Scientist: The target is the necrosis inducing protein of Phytophthora. Where does our 81-residue minibinder sit on it?

Target: MLQSPLIVAAIAFSTVQAEVIDHDQVVPFAQPTPTSVSQAAAVNFKPQLHITNGCHPYPAVDADGNTSGGLNPTGSSSAGCKGSGYGSQIYGRSTWYNGVWATMYSWYFPKDSPASGFGHRQDWEHIVVWFNNPAVASPEILAVST

Starting binder: GAHVPNSKDAEAFARDMFDKFDEFFEEMERIQQIPDPEERRREMRRAYEDFMRSMANDEDDEDAEFFMLGPGASVRVTRSQ

In silico complex, binder last:
């Protein structure tokens, strides 16, 4: 008798929709509730990106495994990328670097194109916020780097 | 010591995460060329799961944390192309 979880095997194959999709169809992940002091600090110091020209940020991957196809660098610098209807996403990573706790915040853009025909598909921008101690409720920001 | 890192330190730190994203995008582009649609979807899901695992659990850095956040801010950053 099959006591194997047919449900697990069927779910693994029947629910997969991973494809490269149009950049404006990628749905961002919801922001999780922090489960540690360091995660809470990352949320508390989350930056807001202000765009003066070019693309606004878009999600790069969604929860179903789909990835953004990006945009060819055609048209104006912001053509086709003036903002996602689903919202943007921040991708973050923290670790110890040379004895300082580093938190990187990054944004994805479908293209980096200063003019039609110049630039490239897919782009990333980031900042790094440096903290003295991620294990306390109110860490001190030591620096912000680009 | 715990003195303020310079811009070269920040760039080196950021490069690792961008390398992981770049490798993932390249892998997805390669997989997209697989002719069989069921094999292609299975491979894309595997690649995505491997990417998420590598971002969440860095074997070379036990202290590393990865997270995805919505928009909002306590600090304003300006971008210009």
């Amino acid at each position: 008798m099959l006591q194997s979880p047919l449900i697990v095997a069927a779910i693994a194959f029947s629910t997969v929709q991973a494809e490269v999709i149009d950049h404006d169809q990628v749905v961002p992940f919801a922001q999780p509730t922090p489960t540690s002091v360091s995660q809470a600090a990352a949320v508390n110091f989350k930056p807001q990106l202000h765009i003066t020209n070019g693309c606004h940020p878009y999600p790069a991957v969604d929860a179903d495994g789909n990835t953004s196809g990006g945009l060819n660098p055609t048209g104006s610098s912001s053509a086709g990328c003036k903002g996602s209807g689903y919202g943007s996403q921040i991708y973050g990573r923290s670790t110890w670097y040379n004895g300082v706790w580093a938190t990187m915040y990054s944004w994805y853009f479908p293209k980096d194109s200063p003019a039609s025909g110049f630039g490239h598909r897919q782009d990333w921008e980031h900042i790094v916020v440096w903290f003295n101690n991620p294990a306390v409720a109110s860490p001190e920001i030591l620096a912000v780097s680009t | 010591g715990a003195h303020v890192p310079n811009s070269k330190d920040a760039e080196a730190f950021a490069r690792d995460m961008f390398d992981k994203f770049d490798e993932f995008f390249e892998e997805m582009e390669r997989i997209q060329q697989i002719p069989d649609p069921e094999e292609r979807r299975r491979e894309m899901r595997r690649a995505y799961e491997d990417f998420m695992r590598s971002m969440a659990n860095d074997e070379d850095d036990e202290d590393a944390e990865f997270f995805m956040l919505g928009p909002g801010a306590s600090v304003r950053v300006t971008r210009s192309q």

Colleague: It covers several target strands and nearby helices and loops, using a helix and strands of its own. Every structure and outcome here is computed, not measured.

Scientist: What comes of changing the binder's proline 5 to glutamate and phenylalanine 67 to glutamate?

Colleague: Predicted affinity is lower, so the start remains our working design. Loop residue Pro5 lay against target Trp130, and strand residue Phe67 against target Ala42, Gly92 and Arg93. The variant cannot be placed reliably, and neither substitution can be blamed alone.

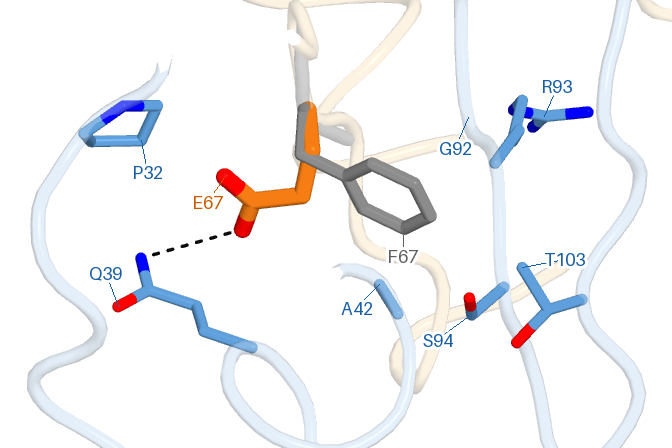
Phenylalanine 67 (gray) to glutamate (orange), with target Ala42, Gly92 and Arg93 in blue. The close-ups each come from a single predicted structure, whose polar contacts are dashed; the text counts only contacts that most of the models share.

Scientist: And aspartate 16 to serine, phenylalanine 18 to asparagine and methionine 68 to alanine?

Colleague: Predicted affinity is about the same, so none is kept. In the first helix, hydrogen bonds to target Arg93 and Ser106 replace a salt bridge and aromatic packing. The shorter Ala68 retains target Phe29 but loses Tyr91.

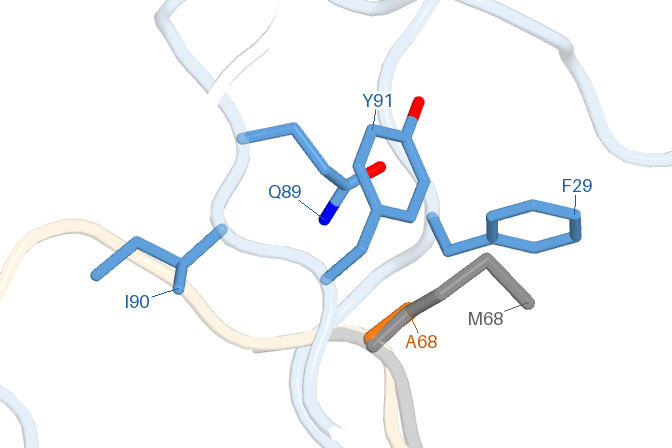
Methionine 68 to alanine, with target Phe29 and Tyr91.

Scientist: Aspartate 9 to tyrosine, with alanine 64 to valine?

Colleague: This pair gives higher predicted affinity and joins the working design. Tyr9, in the first helix, keeps target Tyr97 and adds Trp130, while loop residue Val64 rests on target Arg93, which alanine only grazed. Both plausibly bury more surface.

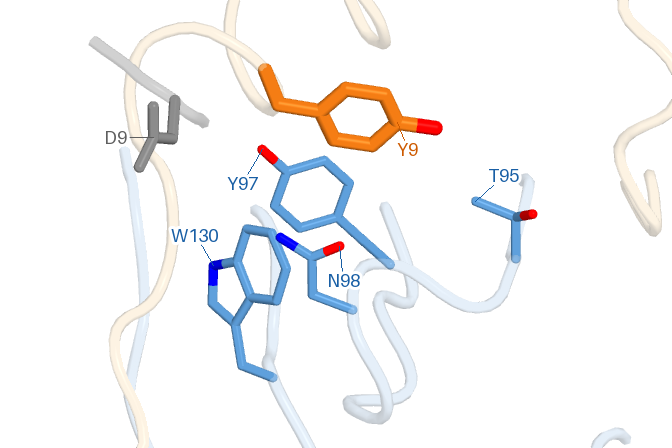
Aspartate 9 to tyrosine, with target Tyr97 and Trp130.

Scientist: In the second helix, arginine 41 to isoleucine and methionine 55 to lysine?

Colleague: Predicted affinity is far lower, and both are dropped. Arg41 touched target Ser14 and Gln17, and Met55 made a backbone hydrogen bond to target Arg93. Lysine might repel that arginine, but there is no dependable structure to check.

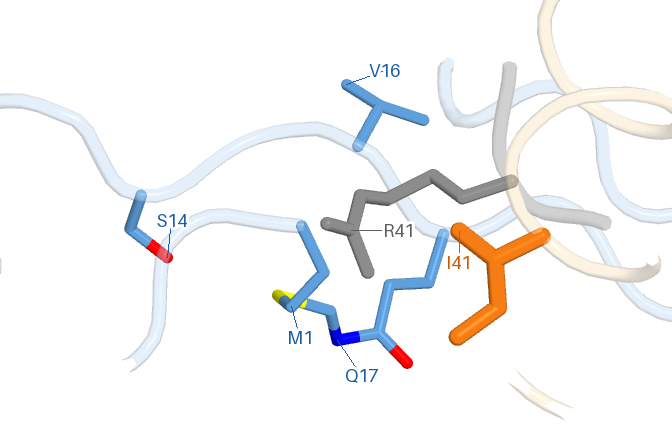
Arginine 41 to isoleucine, with target Ser14 and Gln17.

Scientist: What about phenylalanine 25 to tryptophan and methionine 68 to glutamate?

Colleague: Much lower predicted affinity rules the pair out. Phe25 nestled among target Ala60, Thr67, Tyr108, Gln122 and Trp124, and Met68 against target Phe29, Gln89 and Tyr91. Crowding at 25 or charge at 68 could be responsible, though the variant's placement is uncertain.

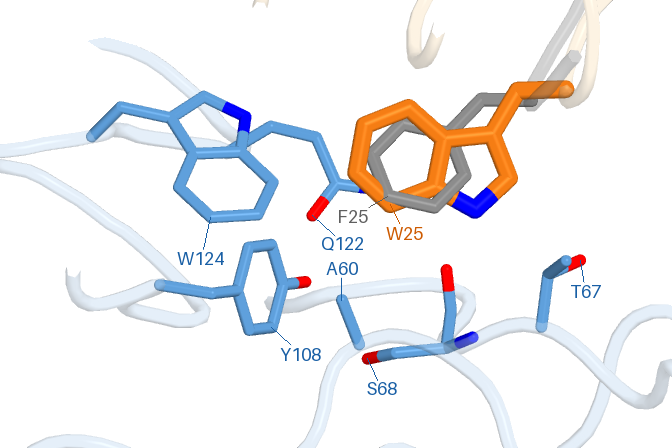
Phenylalanine 25 to tryptophan, with target Tyr108 and Trp124.

Scientist: Phenylalanine 24 to threonine and glutamine 81 to phenylalanine?

Colleague: Predicted affinity is lower, so neither stays. Threonine loses the ring's hold on target Val61 and Thr67. Terminal Phe81 meets target Asn53 and Gly54 instead of Asp112, perhaps a poor exchange for lost helix packing.

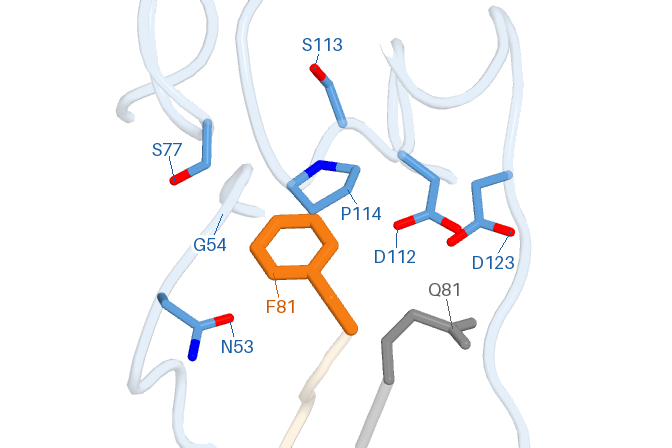
Glutamine 81 to phenylalanine, with target Asn53, Gly54 and Asp112.

Scientist: How do serine 7 to aspartate and methionine 52 to tyrosine fare?

Colleague: They are carried forward, with higher predicted affinity. Neither old residue had a consistent target partner. Asp7 now hydrogen-bonds to target Ser145, a natural role for a carboxylate, while Tyr52 only brushes target Phe29 and Val61. The step doesn't separate their contributions.

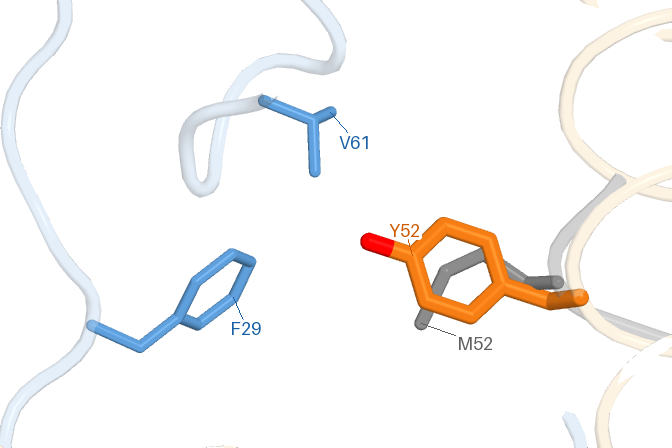
Methionine 52 to tyrosine, with target Phe29 and Val61.

Scientist: Phenylalanine 21 to tryptophan, alongside tyrosine 48 to leucine?

Colleague: Predicted affinity is higher, and both are kept. Trp21 retains target Ala60, Tyr91 and Trp124 and adds Val61, while Leu48 retains target Gly65 and adds Phe13. The two helices may now fit this nonpolar surface better.

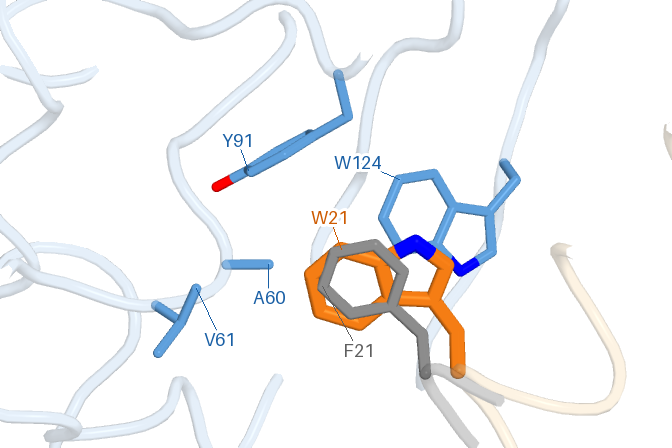
Phenylalanine 21 to tryptophan, with target Ala60, Val61, Tyr91 and Trp124.

Scientist: Methionine 68 to isoleucine and threonine 78 to valine?

Colleague: Predicted affinity hardly moves, so the working design stands. Ile68, also hydrophobic, meets the same target residues as methionine. Loop position 78 only skims the target either way.

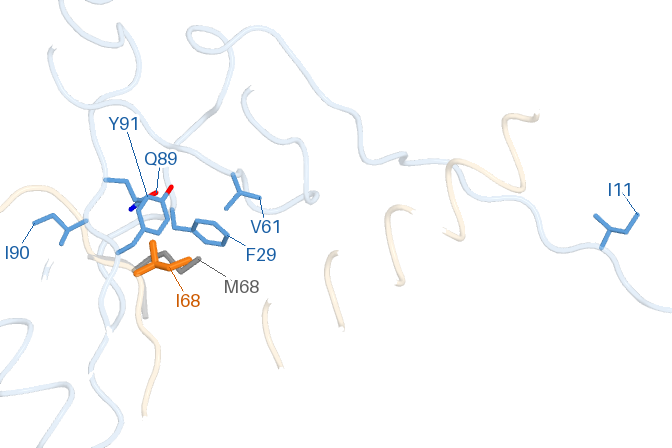
Methionine 68 to isoleucine, with target Phe29, Gln89 and Tyr91.

Scientist: And tyrosine 9 to leucine with tyrosine 52 to tryptophan?

Colleague: The result is lower predicted affinity, so both tyrosines stay. Leu9 keeps target Tyr97 but loses Thr95 and Trp130, and binder Asn6 and Asp7 lose their hydrogen bonds. Either ring at 52 touches target Phe13, so the contacts point, without proof, to position 9.

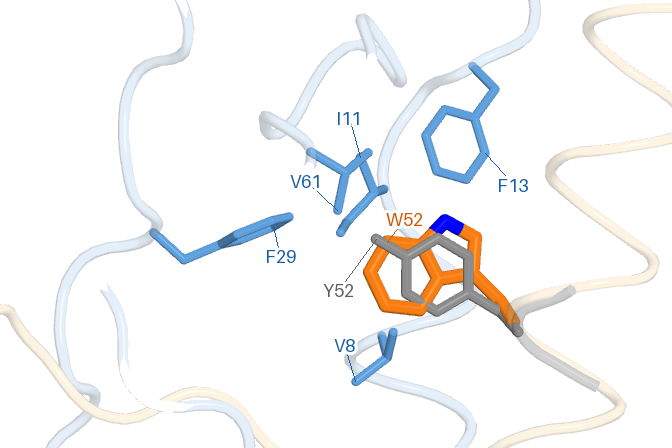
Tyrosine 52 to tryptophan, with target Phe13, Phe29 and Val61.

Scientist: Asparagine 6 to glutamine and arginine 76 to alanine?

Colleague: Predicted affinity is similar, and neither is adopted. Loop residue Gln6 trades target Tyr97 for Trp130, which binder Pro5 loses. Ala76, in the second strand, gives up a seemingly dispensable hydrogen bond to target His50.

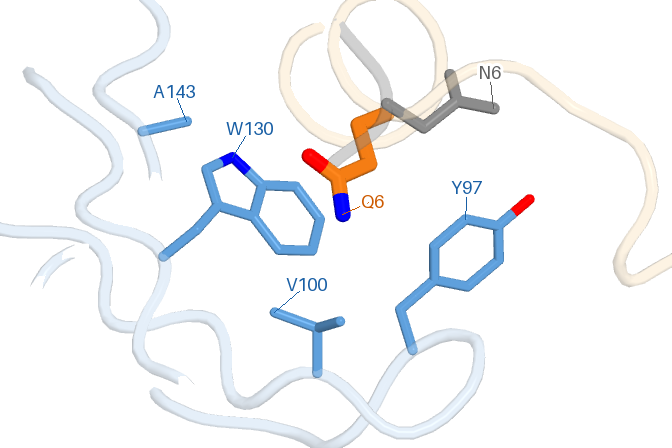
Asparagine 6 to glutamine, with target Tyr97 and Trp130.

Scientist: In the loops, aspartate 61 to asparagine and valine 77 to alanine?

Colleague: With predicted affinity essentially level, both are set aside. Position 61 has little target contact in either form. The smaller Ala77 keeps target Leu49 and His50 but loses Gln48, Trp107 and Ile127, suggesting a tolerant region.

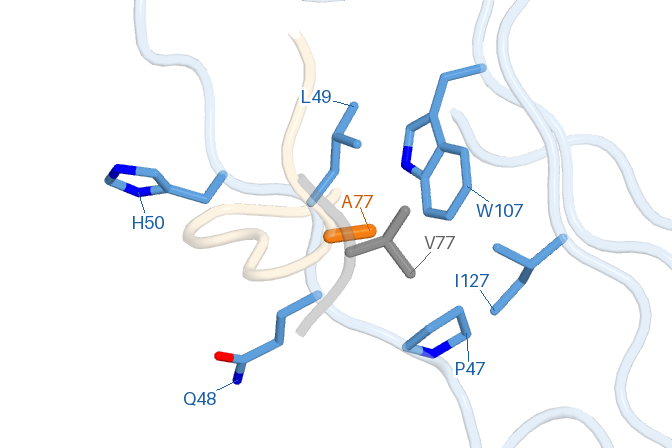
Valine 77 to alanine, with target Leu49, Trp107 and Ile127.

Scientist: What of methionine 17 to serine, phenylalanine 67 to aspartate and threonine 78 to valine?

Colleague: Predicted affinity is higher, and all three enter the working design. Ser17 loses target Tyr91, keeps Met104 and gains a hydrogen bond to Arg93. Asp67 swaps ring packing for a hydrogen bond to target Gln39, preserving its backbone pairing with Gly92. Val78 remains peripheral. The new polar pairings may help, and negative charge at 67 seems insufficient to explain the first step.

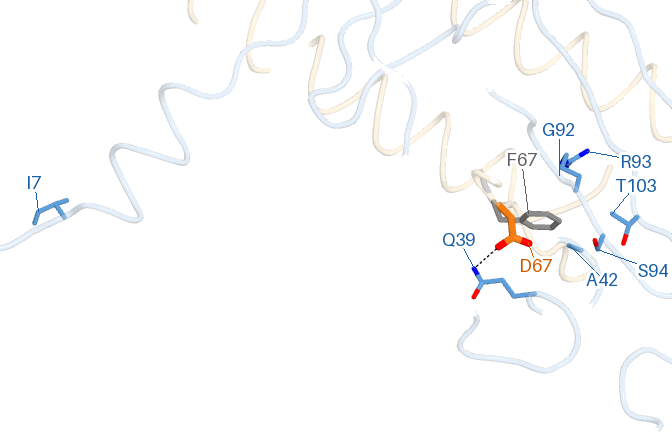
Phenylalanine 67 to aspartate, with target Gln39, Gly92 and Arg93.

Scientist: Asparagine 6 to glutamine, now with arginine 15 to lysine?

Colleague: There is no real change in predicted affinity, so neither is kept. Gln6 again moves from target Tyr97 to Trp130, and neither basic residue at helix position 15 engages the target consistently.

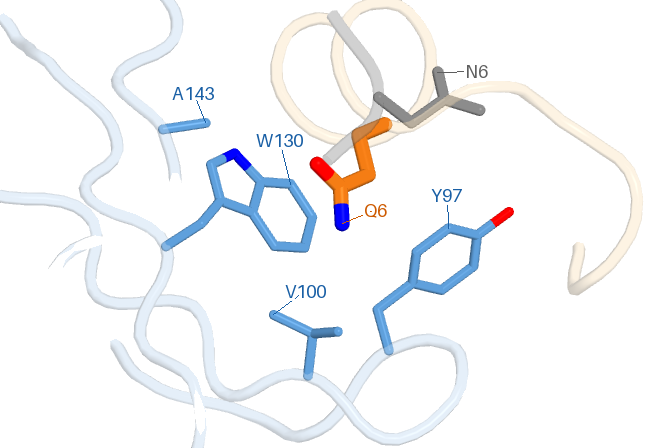
Asparagine 6 to glutamine, with target Tyr97, Val100 and Trp130.

Scientist: Suppose asparagine 6 to glutamine accompanies methionine 68 to isoleucine?

Colleague: Predicted affinity holds about steady, and the working design is unchanged. Ile68 adds target Gln89, while Gln6 repeats its trade and binder Pro5 loses target Trp130 and Ala143. Gains and losses may cancel.

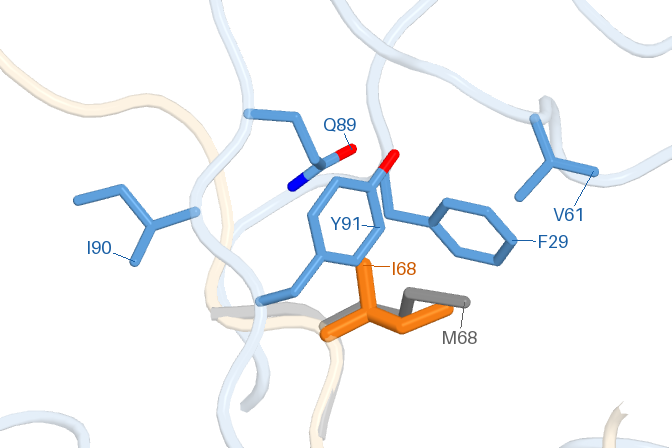
Methionine 68 to isoleucine, with target Phe29, Gln89 and Tyr91.

Scientist: And asparagine 6 to glutamine with arginine 76 to alanine, on this working design?

Colleague: Again predicted affinity is comparable, and both are left out. Gln6 shifts as before. Arg76 by now only grazes target His50 and Ile51, so shortening it removes little.

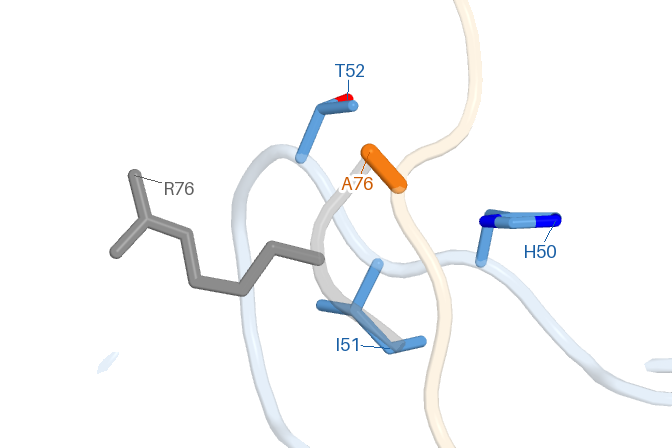
Arginine 76 to alanine, with target His50 and Ile51.

Scientist: Asparagine 57 to isoleucine and methionine 68 to isoleucine?

Colleague: They leave predicted affinity much as it was and are not retained. Loop position 57 bonds to target Arg93 through its backbone, which isoleucine preserves. Ile68 keeps target Phe29 and Tyr91 and adds Gln89.

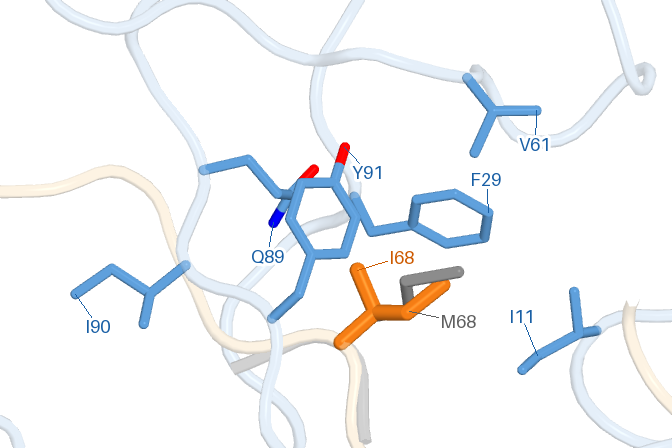
Methionine 68 to isoleucine, with target Phe29, Gln89 and Tyr91.

Scientist: Which design is best overall?

Colleague: The one carrying Asp7, Tyr9, Ser17, Trp21, Leu48, Tyr52, Val64, Asp67 and Val78. Its predicted affinity is far higher than the start's, and its interface is confidently modelled.

Final binder: GAHVPNDKYAEAFARDSFDKWDEFFEEMERIQQIPDPEERRREMRRALEDFYRSMANDEDDEDVEFDMLGPGASVRVVRSQ

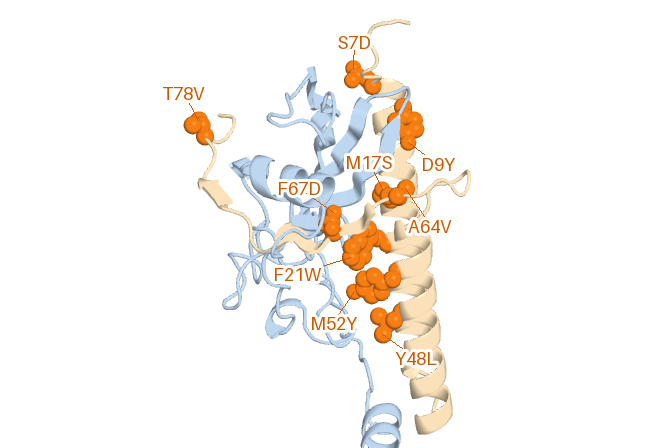
The final complex, with the target pale blue, the binder pale orange and side chains that differ from the start as orange spheres.

Scientist: So what does this target want from a binder?

Colleague: The predictions favor a first helix with an aromatic face: Tyr9 against target Tyr97 and Trp130, Trp21 against target Val61, Tyr91 and Trp124, and Phe24 and Phe25 around target Thr67. They also favor short polar side chains with hydrogen-bond partners, as binder Asp7, Ser17 and Asp67 find in target Ser145, Arg93 and Gln39. The binder's first strand pairs its backbone with target Ile90, Gly92 and Ser94, while binder Met55 and Val64 rest on target Arg93.

Binder positions 6, 57, 76 and 77 tolerate the substitutions tried, and 68 accepts methionine, isoleucine or alanine. The predictions disfavor designs that lose the ring at 9 or 24 and, more strongly, those combining Ile41 with Lys55 or Trp25 with Glu68. Because the substitutions came in groups, each single-position preference remains an inference.